Designing a nanobody against an Oscillospiraceae thioredoxin

The target thioredoxin sequence: MIVNLDKNSFKTAIQSEKPILVDFWASWCAPCMMQGEILHQLDEKYPDLQIGKVNVDENRELAMQFRVDSIPTMILFKNNKPLELLIGLRPTDALLELFKKHGASV

The starting nanobody (VHH) sequence: DVQLVESGGGLVQPGGSLRLSCAASESIFRGNLMAWYRQGPGEQRELVAVISSEGSTYYADSVKGRFTISRDNAKNMVYLLMSNLRPEDTAVYYCNRDNREPWGQGTQVTVSS

The predicted pose of the binder on its target:
């Protein structure tokens, strides 16, 4: 399931006992839009995977807090802990492997 | 100094077609994804289509099914085939690698009856 996150919903989402992949993006960012398509296809095939999206133009404080200096950047969270940091465009297989590594059923 | 050159725009009737071309310097083009942006009258520049160096594509919802982006890596060229044009497609069209300087002059597309 893909959800759009803001400051408040982000805090709740990363507390999940299941891994959640958080994608930091902006609409002007060409590789971000390609990453968004990859995330959509991943969600269609594996709807139980948790994916959050943070628009950095609407959530500048979150981007600063996690030192997101370039986009796309994705961070995998579980139990309020950042477990993986991905900078740049990543293919479906790479994302799926990280979900498996951190206990998602695929 | 000439890094990006867009061409192929013009005046076209609704339902018509145009093919835009973008000649890019090798330093901008090689190994990079390339994109088309457009800016309508009084609007902010918006992303229209993206093509990766490997050929994967993305399209904005407003143009999906009507526009086709392609690239010729041997010639450092990017193309945008626009079909079934609508008045709302009227804009200056720019190619770019990822919303970064430098920008070309763009090419005007006007869809009017």
């Amino acid at each position: 399931m893909i959800v759009n996150l803001d400051k408040n919903s982000f805090k709740t989402a990363i507390q999940s006992e299941k891994p959640i992949l958080v994608d930091f993006w902006a609409s002007w960012c060409a590789p971000c839009m390609m990453q968004g398509e990859i995330l959509h296809q991943l969600d269609e095939k594996y709807p139980d995977l948790q994916i959050g999206k943070v628009n950095v133009d609407e959530n500048r404080e979150l981007a600063m807090q996690f030192r997101v200096d370039s986009i796309p950047t994705m961070i995998l969270f579980k139990n309020n802990k950042p477990l993986e940091l991905l900078i740049g465009l990543r293919p479906t297989d790479a994302l799926l492997e990280l979900f498996k590594k951190h206990g998602a059923s695929v | 100094d000439v890094q990006l050159v867009e061409s192929g725009g013009g005046l076209v009737q609704p339902g018509g077609s145009l093919r835009l071309s973008c000649a890019a310097s090798e330093s901008i083009f090689r190994g990079n994804l390339m994109a088309w942006y457009r800016q309508g009258p009084g609007e902010q520049r918006e992303l229209v289509a993206v093509i990766s160096s490997e050929g994967s594509t993305y399209y904005a919802d407003s143009v999906k099914g009507r526009f086709t982006i392609s690239r010729d890596n041997a010639k450092n060229m990017v193309y945008l085939l626009m079909s079934n044009l609508r008045p709302e497609d009227t804009a200056v069209y720019y190619c770019n690698r990822d919303n970064r300087e430098p920008w070309g002059q763009g090419t005007q597309v006007t869809v009017s009856s």

The site covers target loop residues S27, W28, C29 and L89, and helical residues A30, P31, M33, M34 and E37. It is mostly nonpolar, with exposed backbone available for hydrogen bonds. Residues are numbered sequentially along each chain, without an antibody numbering scheme. All structures and binding outcomes here are computed predictions, not measurements.

At the start, the nanobody's L33 (CDR1) rests on target A30 and P31. In CDR2, V50 meets target A30 and M34, and Y58 meets M33 and E37. Framework L47 lies against target A30 and M33, while framework Y37 and D98 (CDR3) hydrogen-bond to the backbone of target W28 and A30, respectively. Every substitution is in the nanobody, and each mutant is compared with the parent sequence, the best design so far.

What does S52G + S56A + Y58F do in CDR2?

Result: The mutant is predicted to bind worse. Positions 52 and 56 only graze target M34, before and after. F58 keeps target M33 but loses E37, perhaps for lack of the tyrosine hydroxyl, though glycine may also loosen the loop. The parent sequence stays.

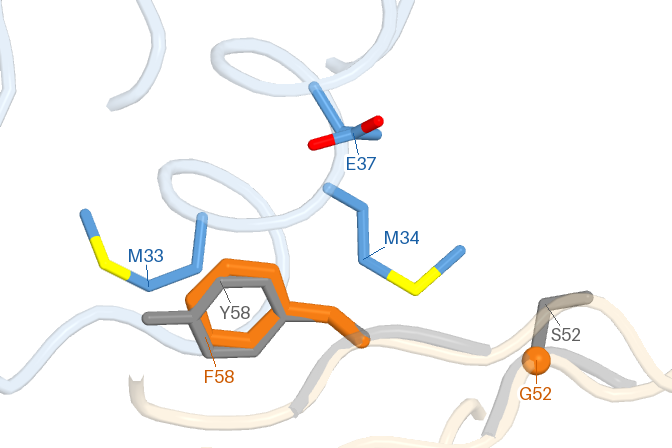
Y58F and S52G near target M33, M34 and E37, with old side chains gray, new ones orange and target residues blue. Each close-up shows one of several predicted models, with close polar atoms joined by dashes; a bond that most other predictions lack is treated as absent in the text.

How does L33V + D98L + N99M fare?

Result: The predicted effect is strongly negative, and the nanobody cannot be placed reliably. Valine shortens the side chain covering target A30 and P31, and leucine cannot make D98's side-chain hydrogen bond. Either could matter more than replacing N99, which only brushes target W28.

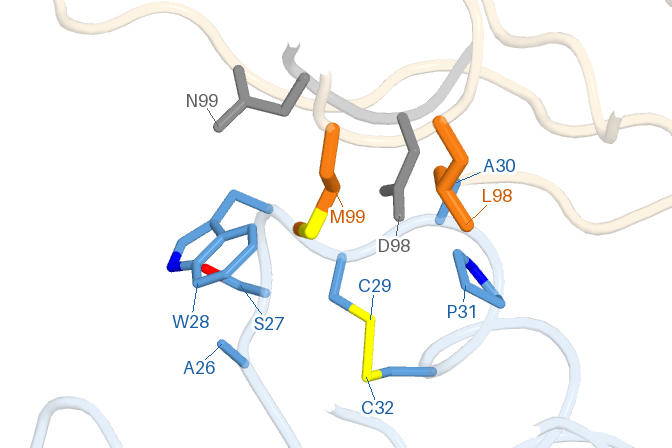
N99M and D98L, overlaid on the parent's pose, beside target A26 through C32.

What about L33A + Y58R + N99F?

Result: This mutant badly underperforms in silico, with no dependable binding position. Arginine might seem a partner for target E37, but it replaces a ring lying against M33, while alanine removes most of the side chain covering target P31. Their effects cannot be separated from that of N99F.

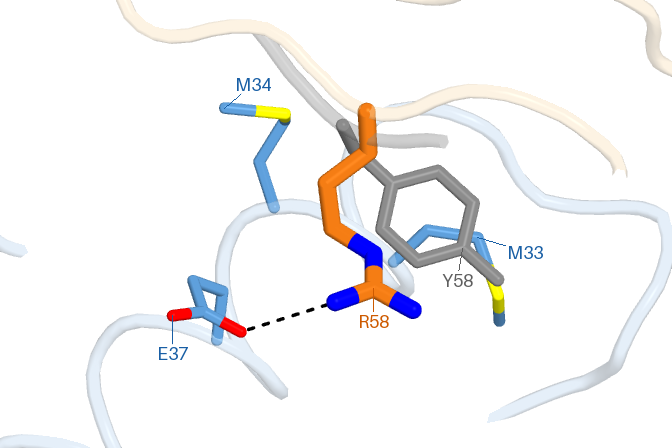
Y58R with target M33, M34 and E37.

What happens with Y58V + D98S?

Result: The pair is predicted to be helpful and becomes the parent sequence. V58 keeps target M33 and E37 and adds M34. S98 gives up aspartate's contact with target P31 but preserves the hydrogen bond to the A30 backbone.

Elsewhere, nanobody L33 gains target M34, Y37 settles against W28, and V50 reaches M33. Smaller side chains may let the surfaces sit closer, and serine avoids burying a charge, but neither substitution can be credited alone.

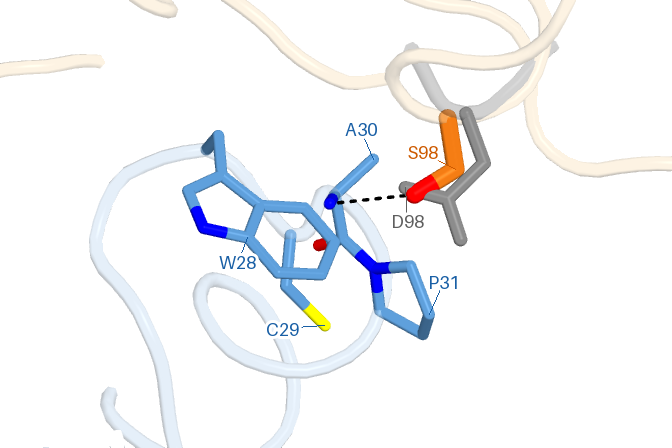
D98S beside target W28, C29, A30 and P31.

With these in place, what does L33N + I51L do?

Result: It is predicted to bind far worse, and its placement is uncertain. L33 now lies against target P31 and M34, nonpolar neighbors that offer little to asparagine's amide. That seems a likelier cause than the conservative change at I51, which scarcely reaches target M34.

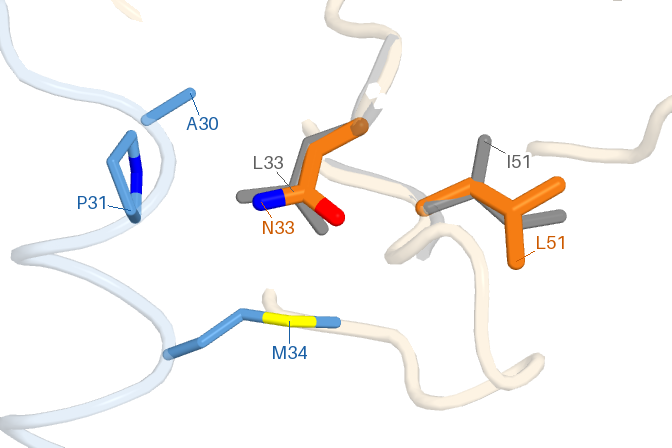
L33N and I51L, overlaid on the parent's pose, with target A30, P31 and M34.

How does CDR3 respond to R97K + S98P + N99I?

Result: The mutant is far inferior by the score, and no trustworthy complex emerges. R97 is peripheral, but S98 bonds to the target A30 backbone and N99 now rests on target W28. Proline has neither a hydroxyl nor a backbone NH to donate, and it could also bend the loop.

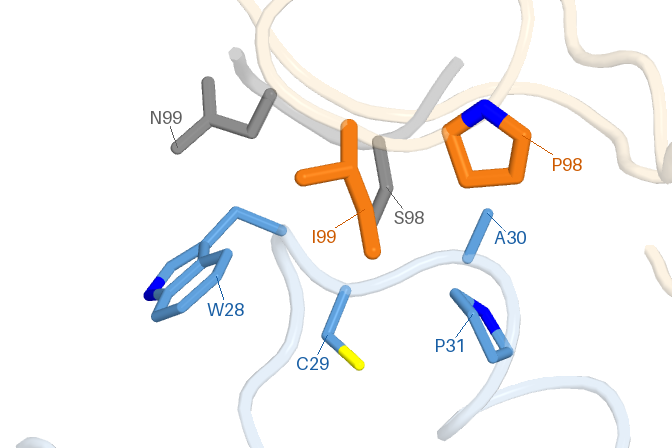
S98P and N99I near target W28, C29, A30 and P31.

What is the effect of S52G + R97D + N99R?

Result: The combination is predicted to be very harmful. S52 sits against target M34 in the parent, but glycine hardly reaches it, and neither D97 nor R99 holds a steady target contact. Nanobody V50 loses target M33, and S98 trades its A30 hydrogen bond for contact with P31. Changing its neighbors apparently shifts S98 out of position.

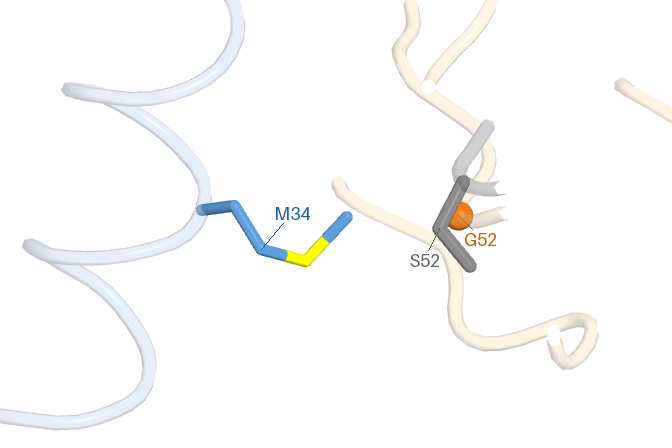
S52G next to target M34.

Where does L33Y + I51N + S56Q lead?

Result: In silico it falls far below the parent, without a credible docked arrangement. Tyrosine may be too bulky against target P31 and M34. Positions 51 and 56 only skim M34, but I51 typically faces a nanobody's core, where asparagine could disturb the fold.

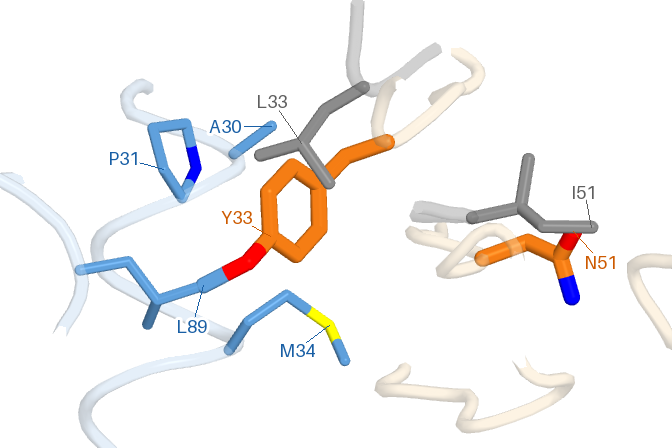
L33Y and I51N with target A30, P31, M34 and L89.

And L33I + T57A + Y59L?

Result: This mutant outperforms the parent in silico, and all three substitutions are carried forward. I33 keeps target P31 and M34 and adds A30, while nanobody L47 loses A30. Position 57 gives up a faint contact with target M34, and position 59 stays marginal to M33. Isoleucine branches closer to the backbone than leucine and may fit this patch better, though it is not tested alone.

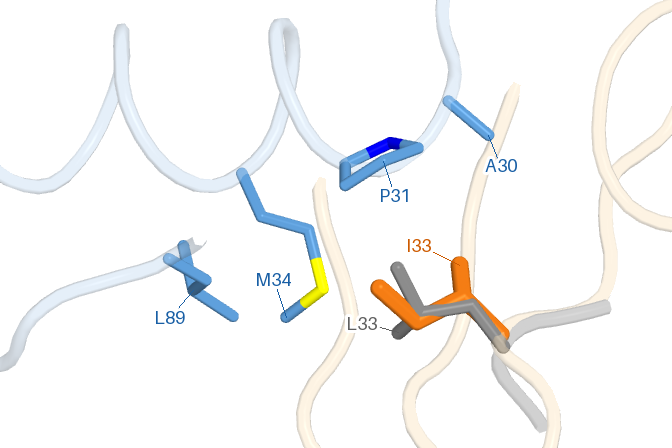
L33I among target A30, P31, M34 and L89.

What does S52K + N99E do to this parent?

Result: The predicted effect is sharply negative, leaving the binding mode unresolved. S52 lies against target M34 and N99 against target W28. Both become longer and charged, plausibly a poor match for those largely nonpolar side chains.

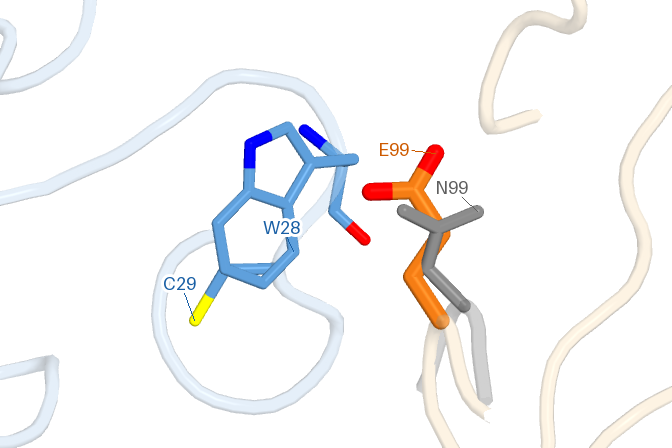
N99E, overlaid on the parent's pose, beside target W28 and C29.

How about L59Y + S98F?

Result: Predicted binding is much worse, with no reliable fit to the target. L59Y restores a tyrosine that earlier parents accommodate at the interface's edge, so suspicion falls on S98F. It replaces the hydroxyl bonded to the target A30 backbone with a large nonpolar ring.

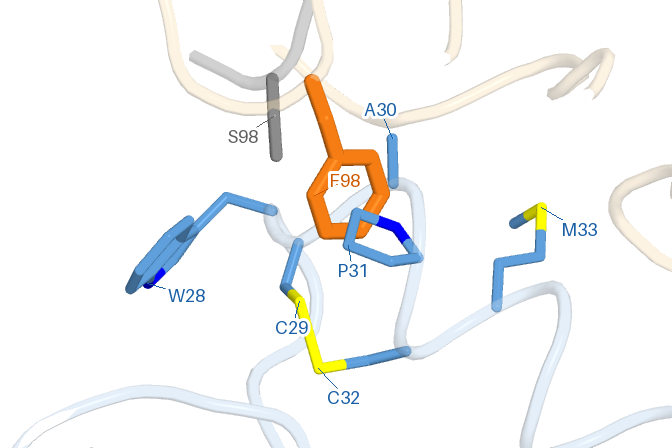
S98F, overlaid on the parent's pose, with target W28 through M33.

What comes of S52W + V58L in CDR2?

Result: By the score it is greatly inferior, and its orientation is undetermined. Both positions touch target M34, with V58 also meeting M33 and E37. Enlarging them together may crowd the helix. Since position 58 accommodates tyrosine in the starting design, tryptophan is the stronger suspect.

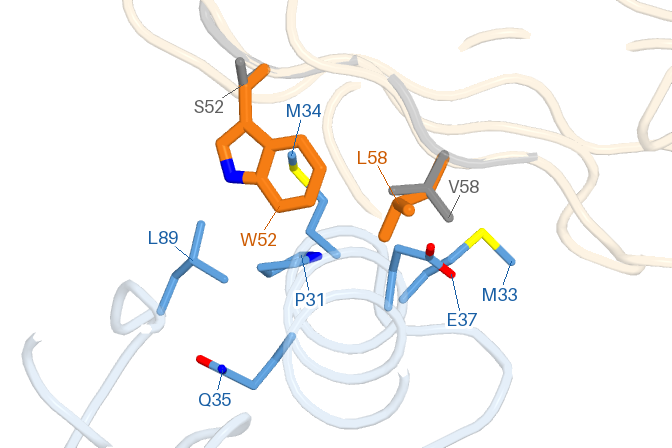
V58L and S52W, overlaid on the parent's pose, with target P31, M33, M34, Q35, E37 and L89.

How does V50G + S56D + S98N compare?

Result: It underperforms severely in silico, with no convincing placement. V50 covers target A30, M33 and M34, so glycine probably leaves a central cavity. S56D adds charge near M34, and asparagine at 98, though able to hydrogen-bond, may not reproduce serine's geometry.

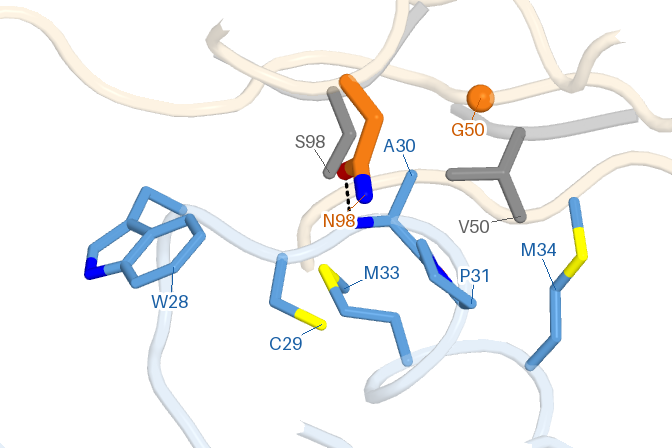
S98N and V50G with target W28 through P31, M33 and M34.

What follows from I33T + V50I + S98P?

Result: These substitutions are predicted to be highly harmful, and the complex is poorly defined. Threonine brings a hydroxyl to the nonpolar target A30, P31 and M34, isoleucine adds bulk at central position 50, and proline again removes the S98 hydroxyl. The mutant says little about V50I alone.

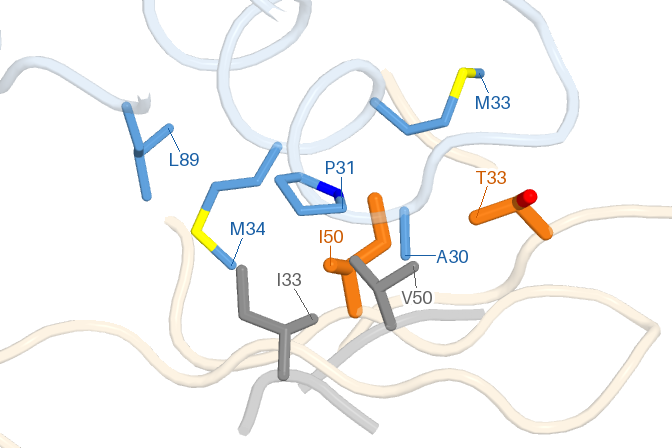
V50I and I33T near target A30, P31, M33, M34 and L89.

What does S56N + S98R + N99I bring?

Result: The mutant is predicted to bind much worse and finds no well-supported position. S56 is marginal, so the CDR3 changes look more relevant. Arginine may be too long for serine's place at the target A30 backbone, and isoleucine changes the shape presented to target W28.

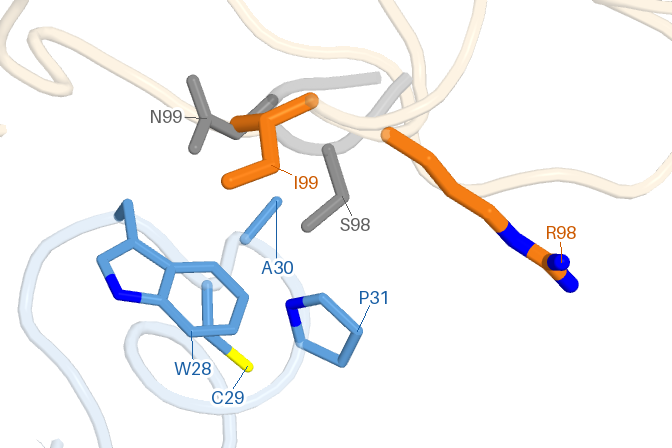
S98R and N99I beside target W28, C29, A30 and P31.

What is the outcome of I33R + R97K + S98L?

Result: The effect is predicted to be heavily negative, with no clear docking geometry. R97K is a mild change at the rim. I33R, however, puts charge against target A30, P31 and M34, while S98L removes a hydrogen-bonding group, and either could explain the decline.

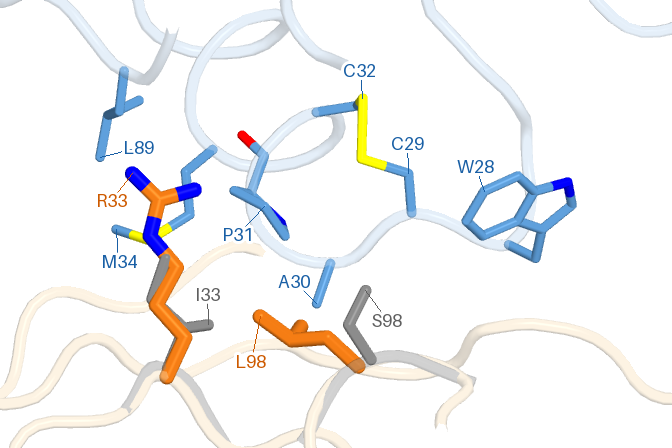
I33R and S98L, overlaid on the parent's pose, with target W28 through C32, M34 and L89.

The best design overall carries L33I + T57A + Y58V + Y59L + D98S. It is predicted to bind far better than the starting nanobody, with moderate confidence in the modelled interface.

Its sequence: DVQLVESGGGLVQPGGSLRLSCAASESIFRGNIMAWYRQGPGEQRELVAVISSEGSAVLADSVKGRFTISRDNAKNMVYLLMSNLRPEDTAVYYCNRSNREPWGQGTQVTVSS

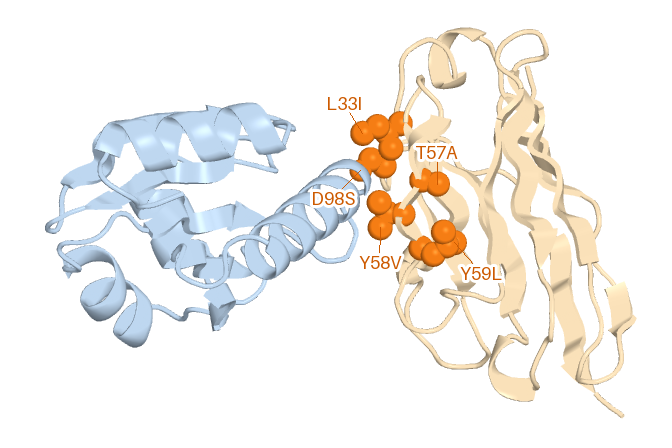
The final complex, with the target pale blue, the nanobody pale orange and side chains that differ from the start as orange spheres.

The predictions favor compact aliphatic side chains over the target's helix: nanobody I33 on A30, P31 and M34, V50 on A30, M33 and M34, and V58 on M33, M34 and E37. Nanobody L47 and S52 complete the cover of the two methionines. Near the target's loop, they favor a small polar S98 bonded to the A30 backbone, with nanobody Y37 bonded to the W28 backbone and both Y37 and N99 resting against W28.

The predictions disfavor mutants with polar, shortened or aromatic residues at nanobody position 33, glycine at 50 or 52, large residues at 52, proline or anything bulky at 98, and replacements for N99. Because substitutions always come in groups, these preferences are inferences. Together they suggest a close nonpolar fit around target A30, P31, M33 and M34, anchored by hydrogen bonds to the target's backbone.